How does a small protein grip a surface that offers long greasy stretches with charged and polar groups scattered among them? It has to cover the hydrocarbon, pair up with exposed backbone and leave the polar groups with suitable partners. That is the problem posed by this DUF104 domain-containing protein from a Thermoprotei archaeon.

The target sequence is: MYKAEDVVRVIAYIPPGHHHTRVLIEFRDGGKIVLQQTVVDGIIRAYANVALHPQRKAVELVMRNLSKREKKEGFSKHQLLETAKSEEDILREVAEIYSE

The starting binder, 94 residues long, is: SSEIRLVLEFDVGPGRRLIIVIIVTDGTPRIILVPEGPPSNDLDYLDGRVVFFEILIVLLRRTDPRAARRLRRVADEFIRENGLRPIRVRLRRR

Predicted starting complex, target first:
Amino acid sequence: MYKAEDVVRVIAYIPPGHHHTRVLIEFRDGGKIVLQQTVVDGIIRAYANVALHPQRKAVELVMRNLSKREKKEGFSKHQLLETAKSEEDILREVAEIYSE
Amino acid sequence: SSEIRLVLEFDVGPGRRLIIVIIVTDGTPRIILVPEGPPSNDLDYLDGRVVFFEILIVLLRRTDPRAARRLRRVADEFIRENGLRPIRVRLRRR
Repeated sequence: MYKAEDVVRVIAYIPPGHHHTRVLIEFRDGGKIVLQQTVVDGIIRAYANVALHPQRKAVELVMRNLSKREKKEGFSKHQLLETAKSEEDILREVAEIYSE
Repeated sequence: SSEIRLVLEFDVGPGRRLIIVIIVTDGTPRIILVPEGPPSNDLDYLDGRVVFFEILIVLLRRTDPRAARRLRRVADEFIRENGLRPIRVRLRRR
């Protein structure tokens, strides 16, 4: 598990010949994660949705296949989408992560 | 299998914080967001893109201050172009 103090580098860039932003996060031990633009957009959208709806205590975003409705609404297959997992189950996982 | 977990805690307003958990399993990201604190009407006008820019700037400032200054300029232009409210975000101490 990494925390913010383990982050040694954050780079936002568009690879040559591409149209989409990447965000690279590098850790002190050399570990890396790369987030694509649609992941960043999904985080922003989910944050706005949670922040505007005070009864919502947590949200989880995953990559999954689009429903027919989601395709008509203009969602991308590369976009993170909310899960049906209960807030209770999401918060339980977060608590388990903190107890490590 | 490979799993990377990153936990970020931010102060995002008076008495409010945001927990972001990024879980990457075999290269596939899963994201959890947990806002904490009282509900606020100020959040009705808050653009999540502004929040995310500020988080990236804070992380970069520690390790690449030149890149953080460049991103500050990009974020300020974005805020200005869209008539958005600036905010201040900082890493939460343990």

None of these binders has been made or tested, so every structure and binding effect here is a prediction. Each variant adds one mutation to the running best, which at first is the starting design.

Binder Leu43 sits in a loop, against the target's Ala51. Would Leu43 to Trp change how the binder holds on? No, predicted binding is essentially the same. The indole reaches the target's Tyr47 as well as Ala51, but that extra contact apparently brings no net benefit, and leucine stays.

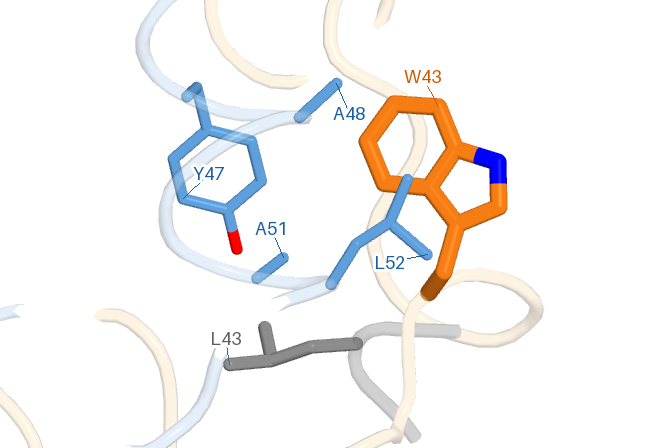
Leu43 to Trp near the target's Tyr47, Ala48, Ala51 and Leu52, with the old side chain gray, the new one orange and target residues blue. Only one of the repeated predictions is pictured each time, with dashes for its possible hydrogen bonds; the text counts only contacts that most of the models share.

Ile19, in the binder's second strand, only grazes the target's Tyr98. Is Ile19 to Arg bad news for binding? Yes, the prediction is worse, and the complex has no reliable pose. So faint a contact hardly explains this; perhaps the strand needs its β-branched, nonpolar residue to fold properly.

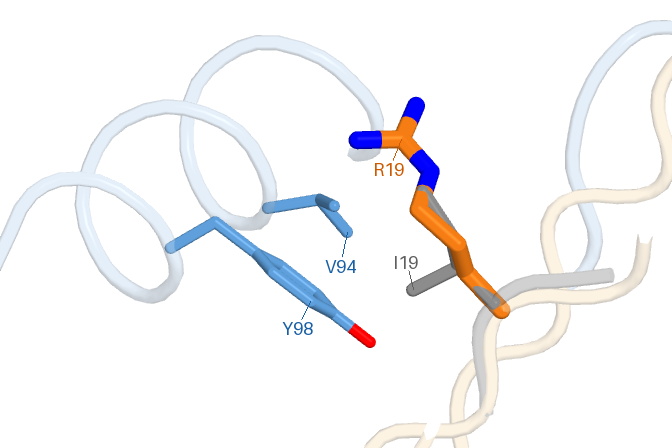
Ile19 to Arg beside the target's Val94 and Tyr98.

Val12, in the binder's first strand, just brushes the target's Tyr47. Is Val12 to Pro favourable or unfavourable? Neither, as it looks neutral in the model. Proline brushes the same ring, and although a couple of contacts disappear elsewhere, this peripheral position seems tolerant. Valine is retained.

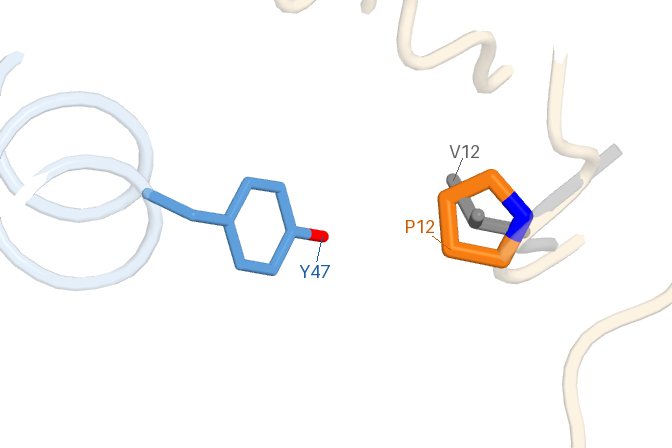
Val12 to Pro next to the target's Tyr47.

In the binder's third strand, Ile32 rests on the target's Glu60, Ile90 and Val94. Would Ile32 to Lys bind more weakly or more strongly? More weakly, the model suggests, and no dependable pose emerges. A lysine might seem a good match for Glu60, but it probably puts charge where Ile90 and Val94 need nonpolar cover.

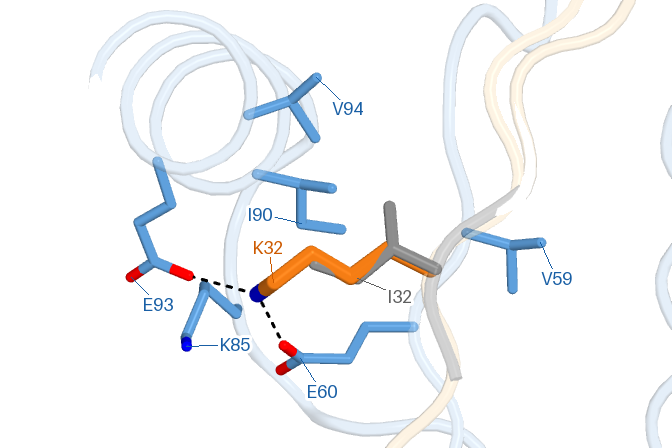
Ile32 to Lys among the target's Glu60, Lys85, Ile90, Glu93 and Val94.

What does Ile32 to Ala, which shrinks that same side chain without adding charge, do to the complex? It is predicted to weaken it greatly, again leaving the pose uncertain. A methyl group likely cannot fill the space against the target's Ile90 and Val94, so being nonpolar is not enough.

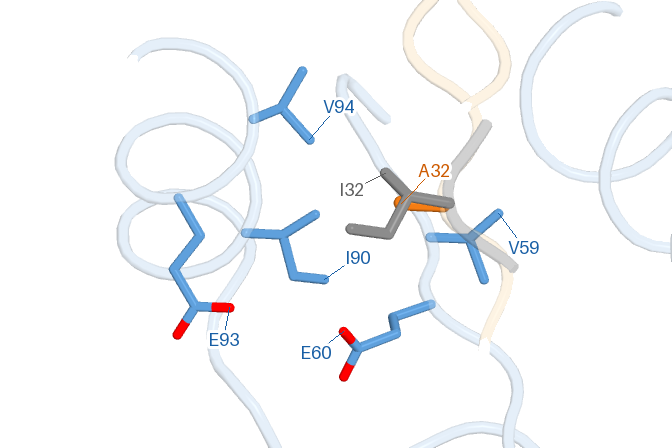
Ile32 to Ala with the target's Glu60, Ile90 and Val94.

Would Ile32 to Arg, bringing a longer side chain to the same patch, outcompete the running best? No, it is predicted to lose, and it too lacks a convincing pose. Both charged residues do less harm than alanine, perhaps because their aliphatic stems replace some of isoleucine's bulk.

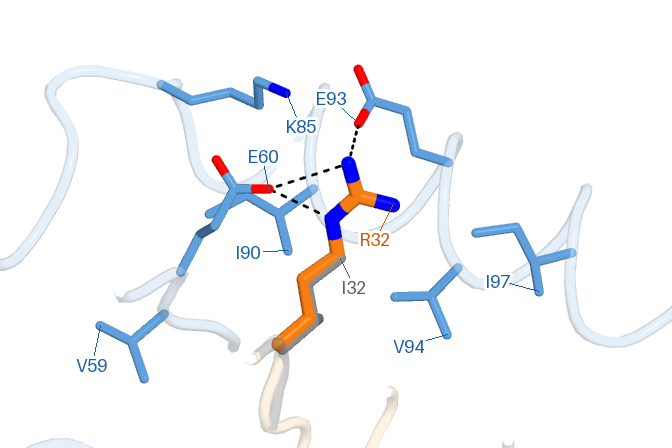
Ile32 to Arg among the target's Glu60, Ile90, Glu93, Val94 and Ile97.

Further along that strand, binder Val34 leans on the target's Leu91. Would Val34 to Ala make any difference? Yes, predicted binding is weaker, and the binder's placement becomes unclear. Trimming the side chain probably costs both the contact with Leu91 and valine's preference for a strand.

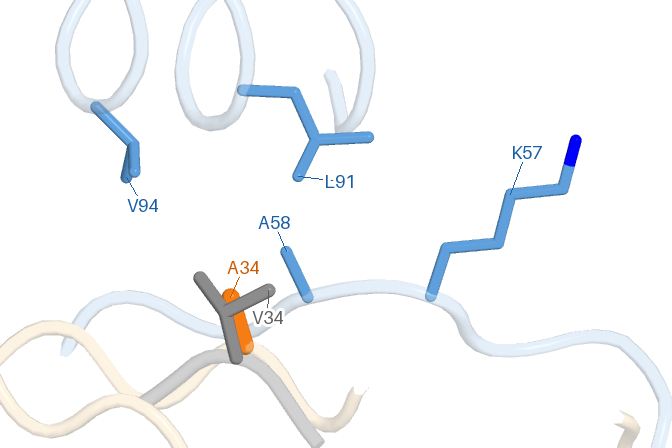
Val34 to Ala near the target's Ala58, Leu91 and Val94.

Binder Leu33 lies against the target's Ala46 and Tyr47, and its backbone hydrogen-bonds to that of Val59. Does Leu33 to Pro spell trouble? Yes, predicted binding is far worse, with no trustworthy pose. Proline has no amide hydrogen to donate and fits poorly within a sheet, so it likely spoils the strand pairing along with the packing.

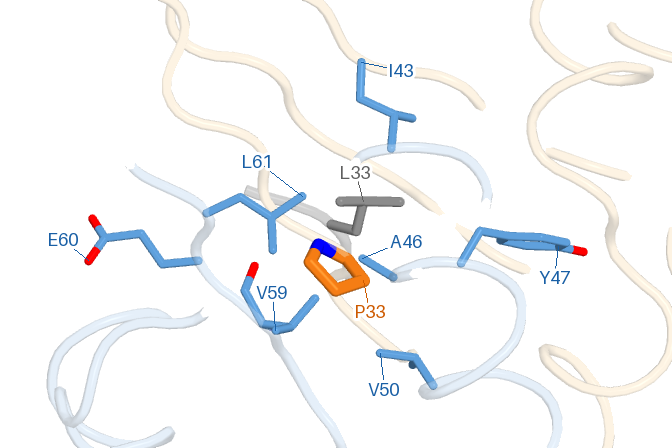
Leu33 to Pro, laid onto the earlier design's pose, with the target's Ala46, Tyr47 and Val59.

Phe53, in the binder's first helix, makes no consistent contact with the target. Is Phe53 to Tyr a help or a hindrance? It is predicted to be a large help, and this variant becomes the running best. Tyrosine nestles against Ile14 and His18 in a target loop and hydrogen-bonds to His18. Its hydroxyl plausibly anchors a ring that had no firm partner. Elsewhere, binder Ser40 gains a backbone hydrogen bond to the target's Ala51, and binder Tyr45 bonds to the target's Asp41.

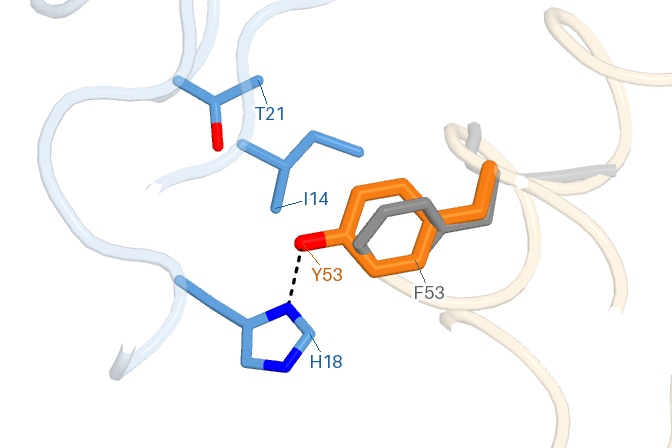
Phe53 to Tyr beside the target's Ile14, His18 and Thr21.

One helical turn away, binder Arg49 hydrogen-bonds to the target's Thr21 and His18 backbone, forms a salt bridge with Asp41, and touches His18 and Ile44. Would Arg49 to Gln loosen or tighten the grip? It loosens it, going by the prediction. Only the Ile44 contact survives, presumably because the shorter, neutral glutamine cannot reproduce the guanidinium's polar network.

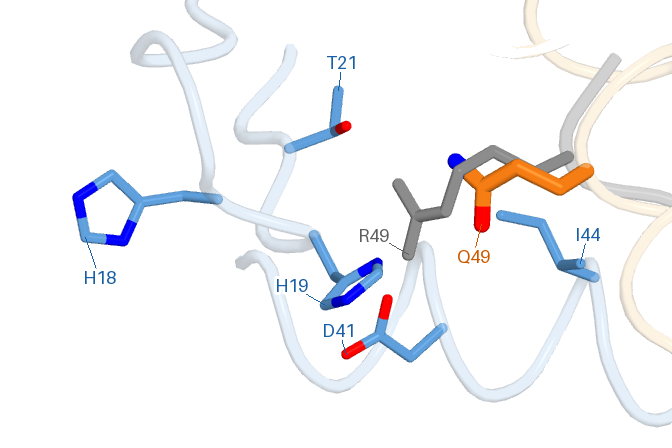
Arg49 to Gln with the target's His18, Thr21, Asp41 and Ile44.

Binder Tyr53 now holds the target's Ile14 and His18. How does Tyr53 to Arg affect the strength of the complex? Predicted strength drops sharply. Arginine finds no lasting contact, despite its ability to donate hydrogen bonds. Taken with phenylalanine, this suggests that the spot rewards a ring and a polar tip together.

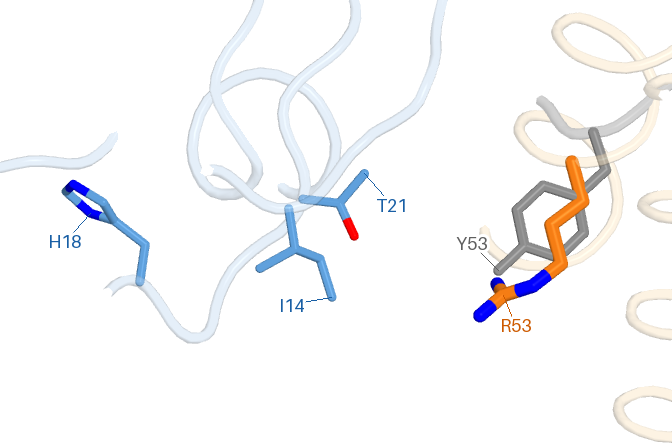
Tyr53 to Arg near the target's Ile14, His18 and Thr21.

Arg94, the binder's last residue, has no stable partner on the target. Would Arg94 to Glu beat the running best? No, it is expected to lose by a wide margin. Glutamate does form a salt bridge with the target's Lys3, but the Ser40 backbone bond and Tyr53's hydrogen bond to His18 both vanish. An exposed ion pair may be worth little beside those, though the contacts don't reveal why they are lost.

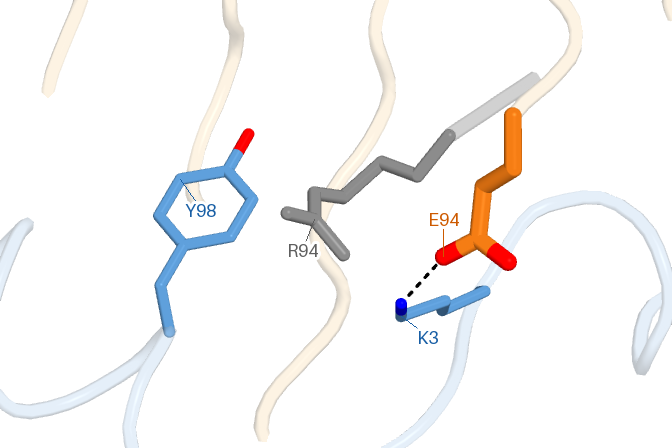
Arg94 to Glu with the target's Lys3 and Tyr98.

Leu60, in the binder's first helix, covers Val10 on a target strand. Would Leu60 to Phe alter binding? Yes, it weakens it in the model. The ring spreads over Val10, Ile11 and Ala12, while binder Tyr45 loses its hydrogen bond to Asp41 and Arg49 its bond to the His18 backbone. The added bulk may nudge the helix off its polar anchors.

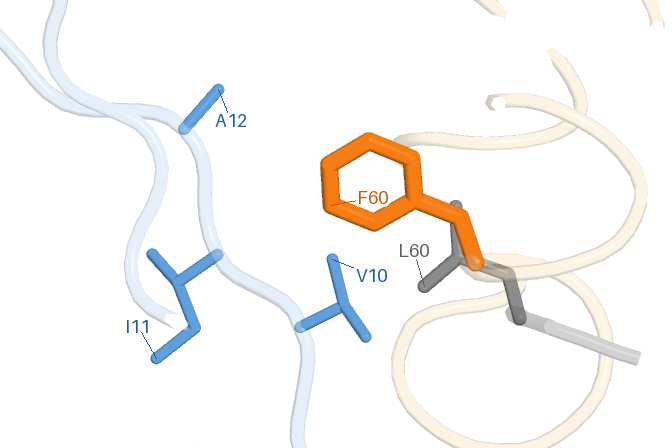
Leu60 to Phe against the target's Val10, Ile11 and Ala12.

In the running best, Arg62 on that helix merely skims the target's Ala4 and Glu5. Is Arg62 to Lys bad news? Yes, predicted binding falls even though the charge is preserved. Lysine makes no regular contact, and binder Tyr53 lets go of His18. A subtle shift of the helix could be responsible, but the local contacts offer little explanation.

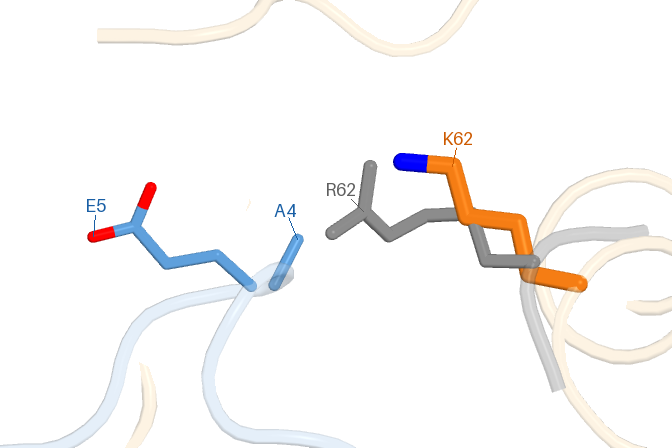
Arg62 to Lys near the target's Ala4 and Glu5.

Back on the third strand, binder Ile31 meets the target's Val39, Ile43 and Leu61, and pairs with the Leu61 backbone. Is Ile31 to Met favourable or unfavourable? It is strongly unfavourable, by prediction. Methionine keeps all of this and reaches Leu80, although binder Leu6 and Ile22 slip off the target's Ile33. The local contacts don't account for the drop; a flexible, unbranched side chain may brace the strand less well.

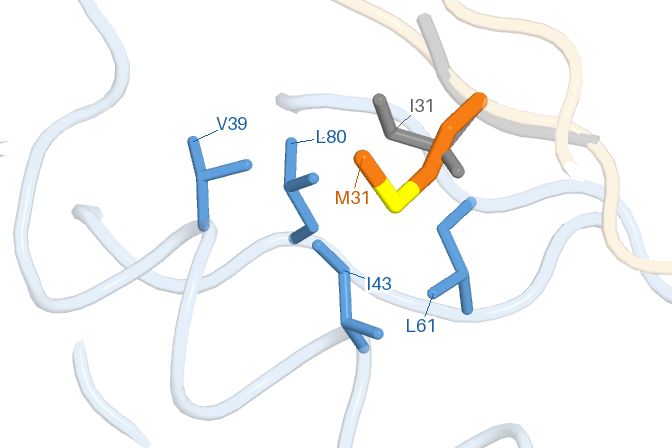
Ile31 to Met among the target's Val39, Ile43, Leu61 and Leu80.

The binder's loop residue Leu43 now touches the target's Tyr47 and Ala51. Would Leu43 to Phe bind more weakly or more strongly? More strongly, the model indicates, making this the new running best. The ring lies along the target helix, over Tyr47, Ala48, Ala51 and Leu52. Phenylalanine seems to fit this shallow surface better than leucine. The larger tryptophan gave no gain, although it was tried before Tyr53 was in place.

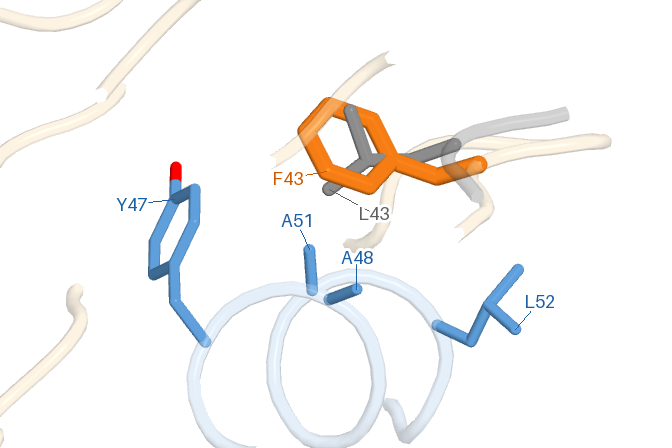
Leu43 to Phe along the target's Tyr47, Ala48, Ala51 and Leu52.

Phe78, in the binder's second helix, sits against the target's His18. What does Phe78 to Met do to the complex? It is predicted to weaken it severely. Methionine fails to keep that contact, and binder Arg49 loses its hold on both His18 and Asp41. The rigid ring probably supports the whole arrangement around the histidine.

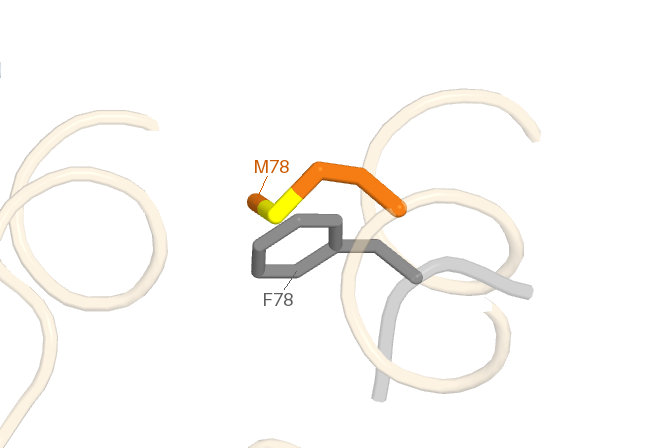
Phe78 to Met, with the old binder laid onto the new pose and no target residue close enough to be drawn.

The best design overall carries Phe53 to Tyr and Leu43 to Phe. It is predicted to bind far better than the start, with a confidently modelled interface.

Its sequence is: SSEIRLVLEFDVGPGRRLIIVIIVTDGTPRIILVPEGPPSNDFDYLDGRVVFYEILIVLLRRTDPRAARRLRRVADEFIRENGLRPIRVRLRRR

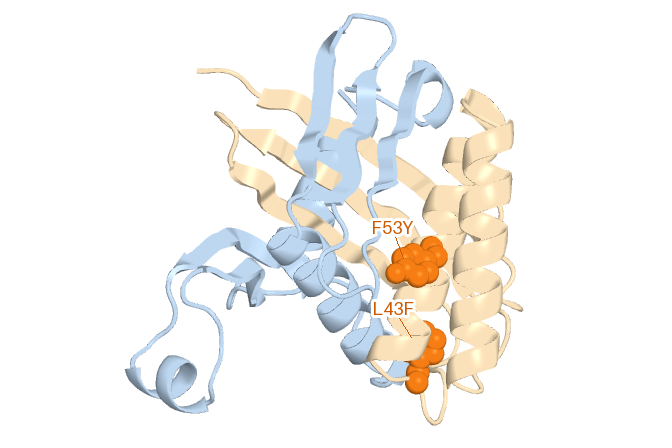
The final complex, with the target pale blue, the binder pale orange and side chains that differ from the start as orange spheres.

The predictions favor a binder whose third strand pairs with the target's Val59 and Leu61 and carries branched, nonpolar side chains: Ile31, Ile32, Leu33 and Val34. Around the target's His18, they favor Tyr53 for its ring and hydroxyl, Phe78 as aromatic support, and Arg49 to bridge to Thr21 and Asp41. The target helix from Tyr47 to Leu52 suits a phenylalanine at binder position 43, while the target's Val10 suits the more modest Leu60.

They argue against charge, truncation, proline or a floppy side chain where those were tried in the pairing strand, and against assuming that Ile19, Arg62 and Arg94 are free to change because they touch so little. In these models, a new contact is a poor bargain when it comes with the loss of those around His18.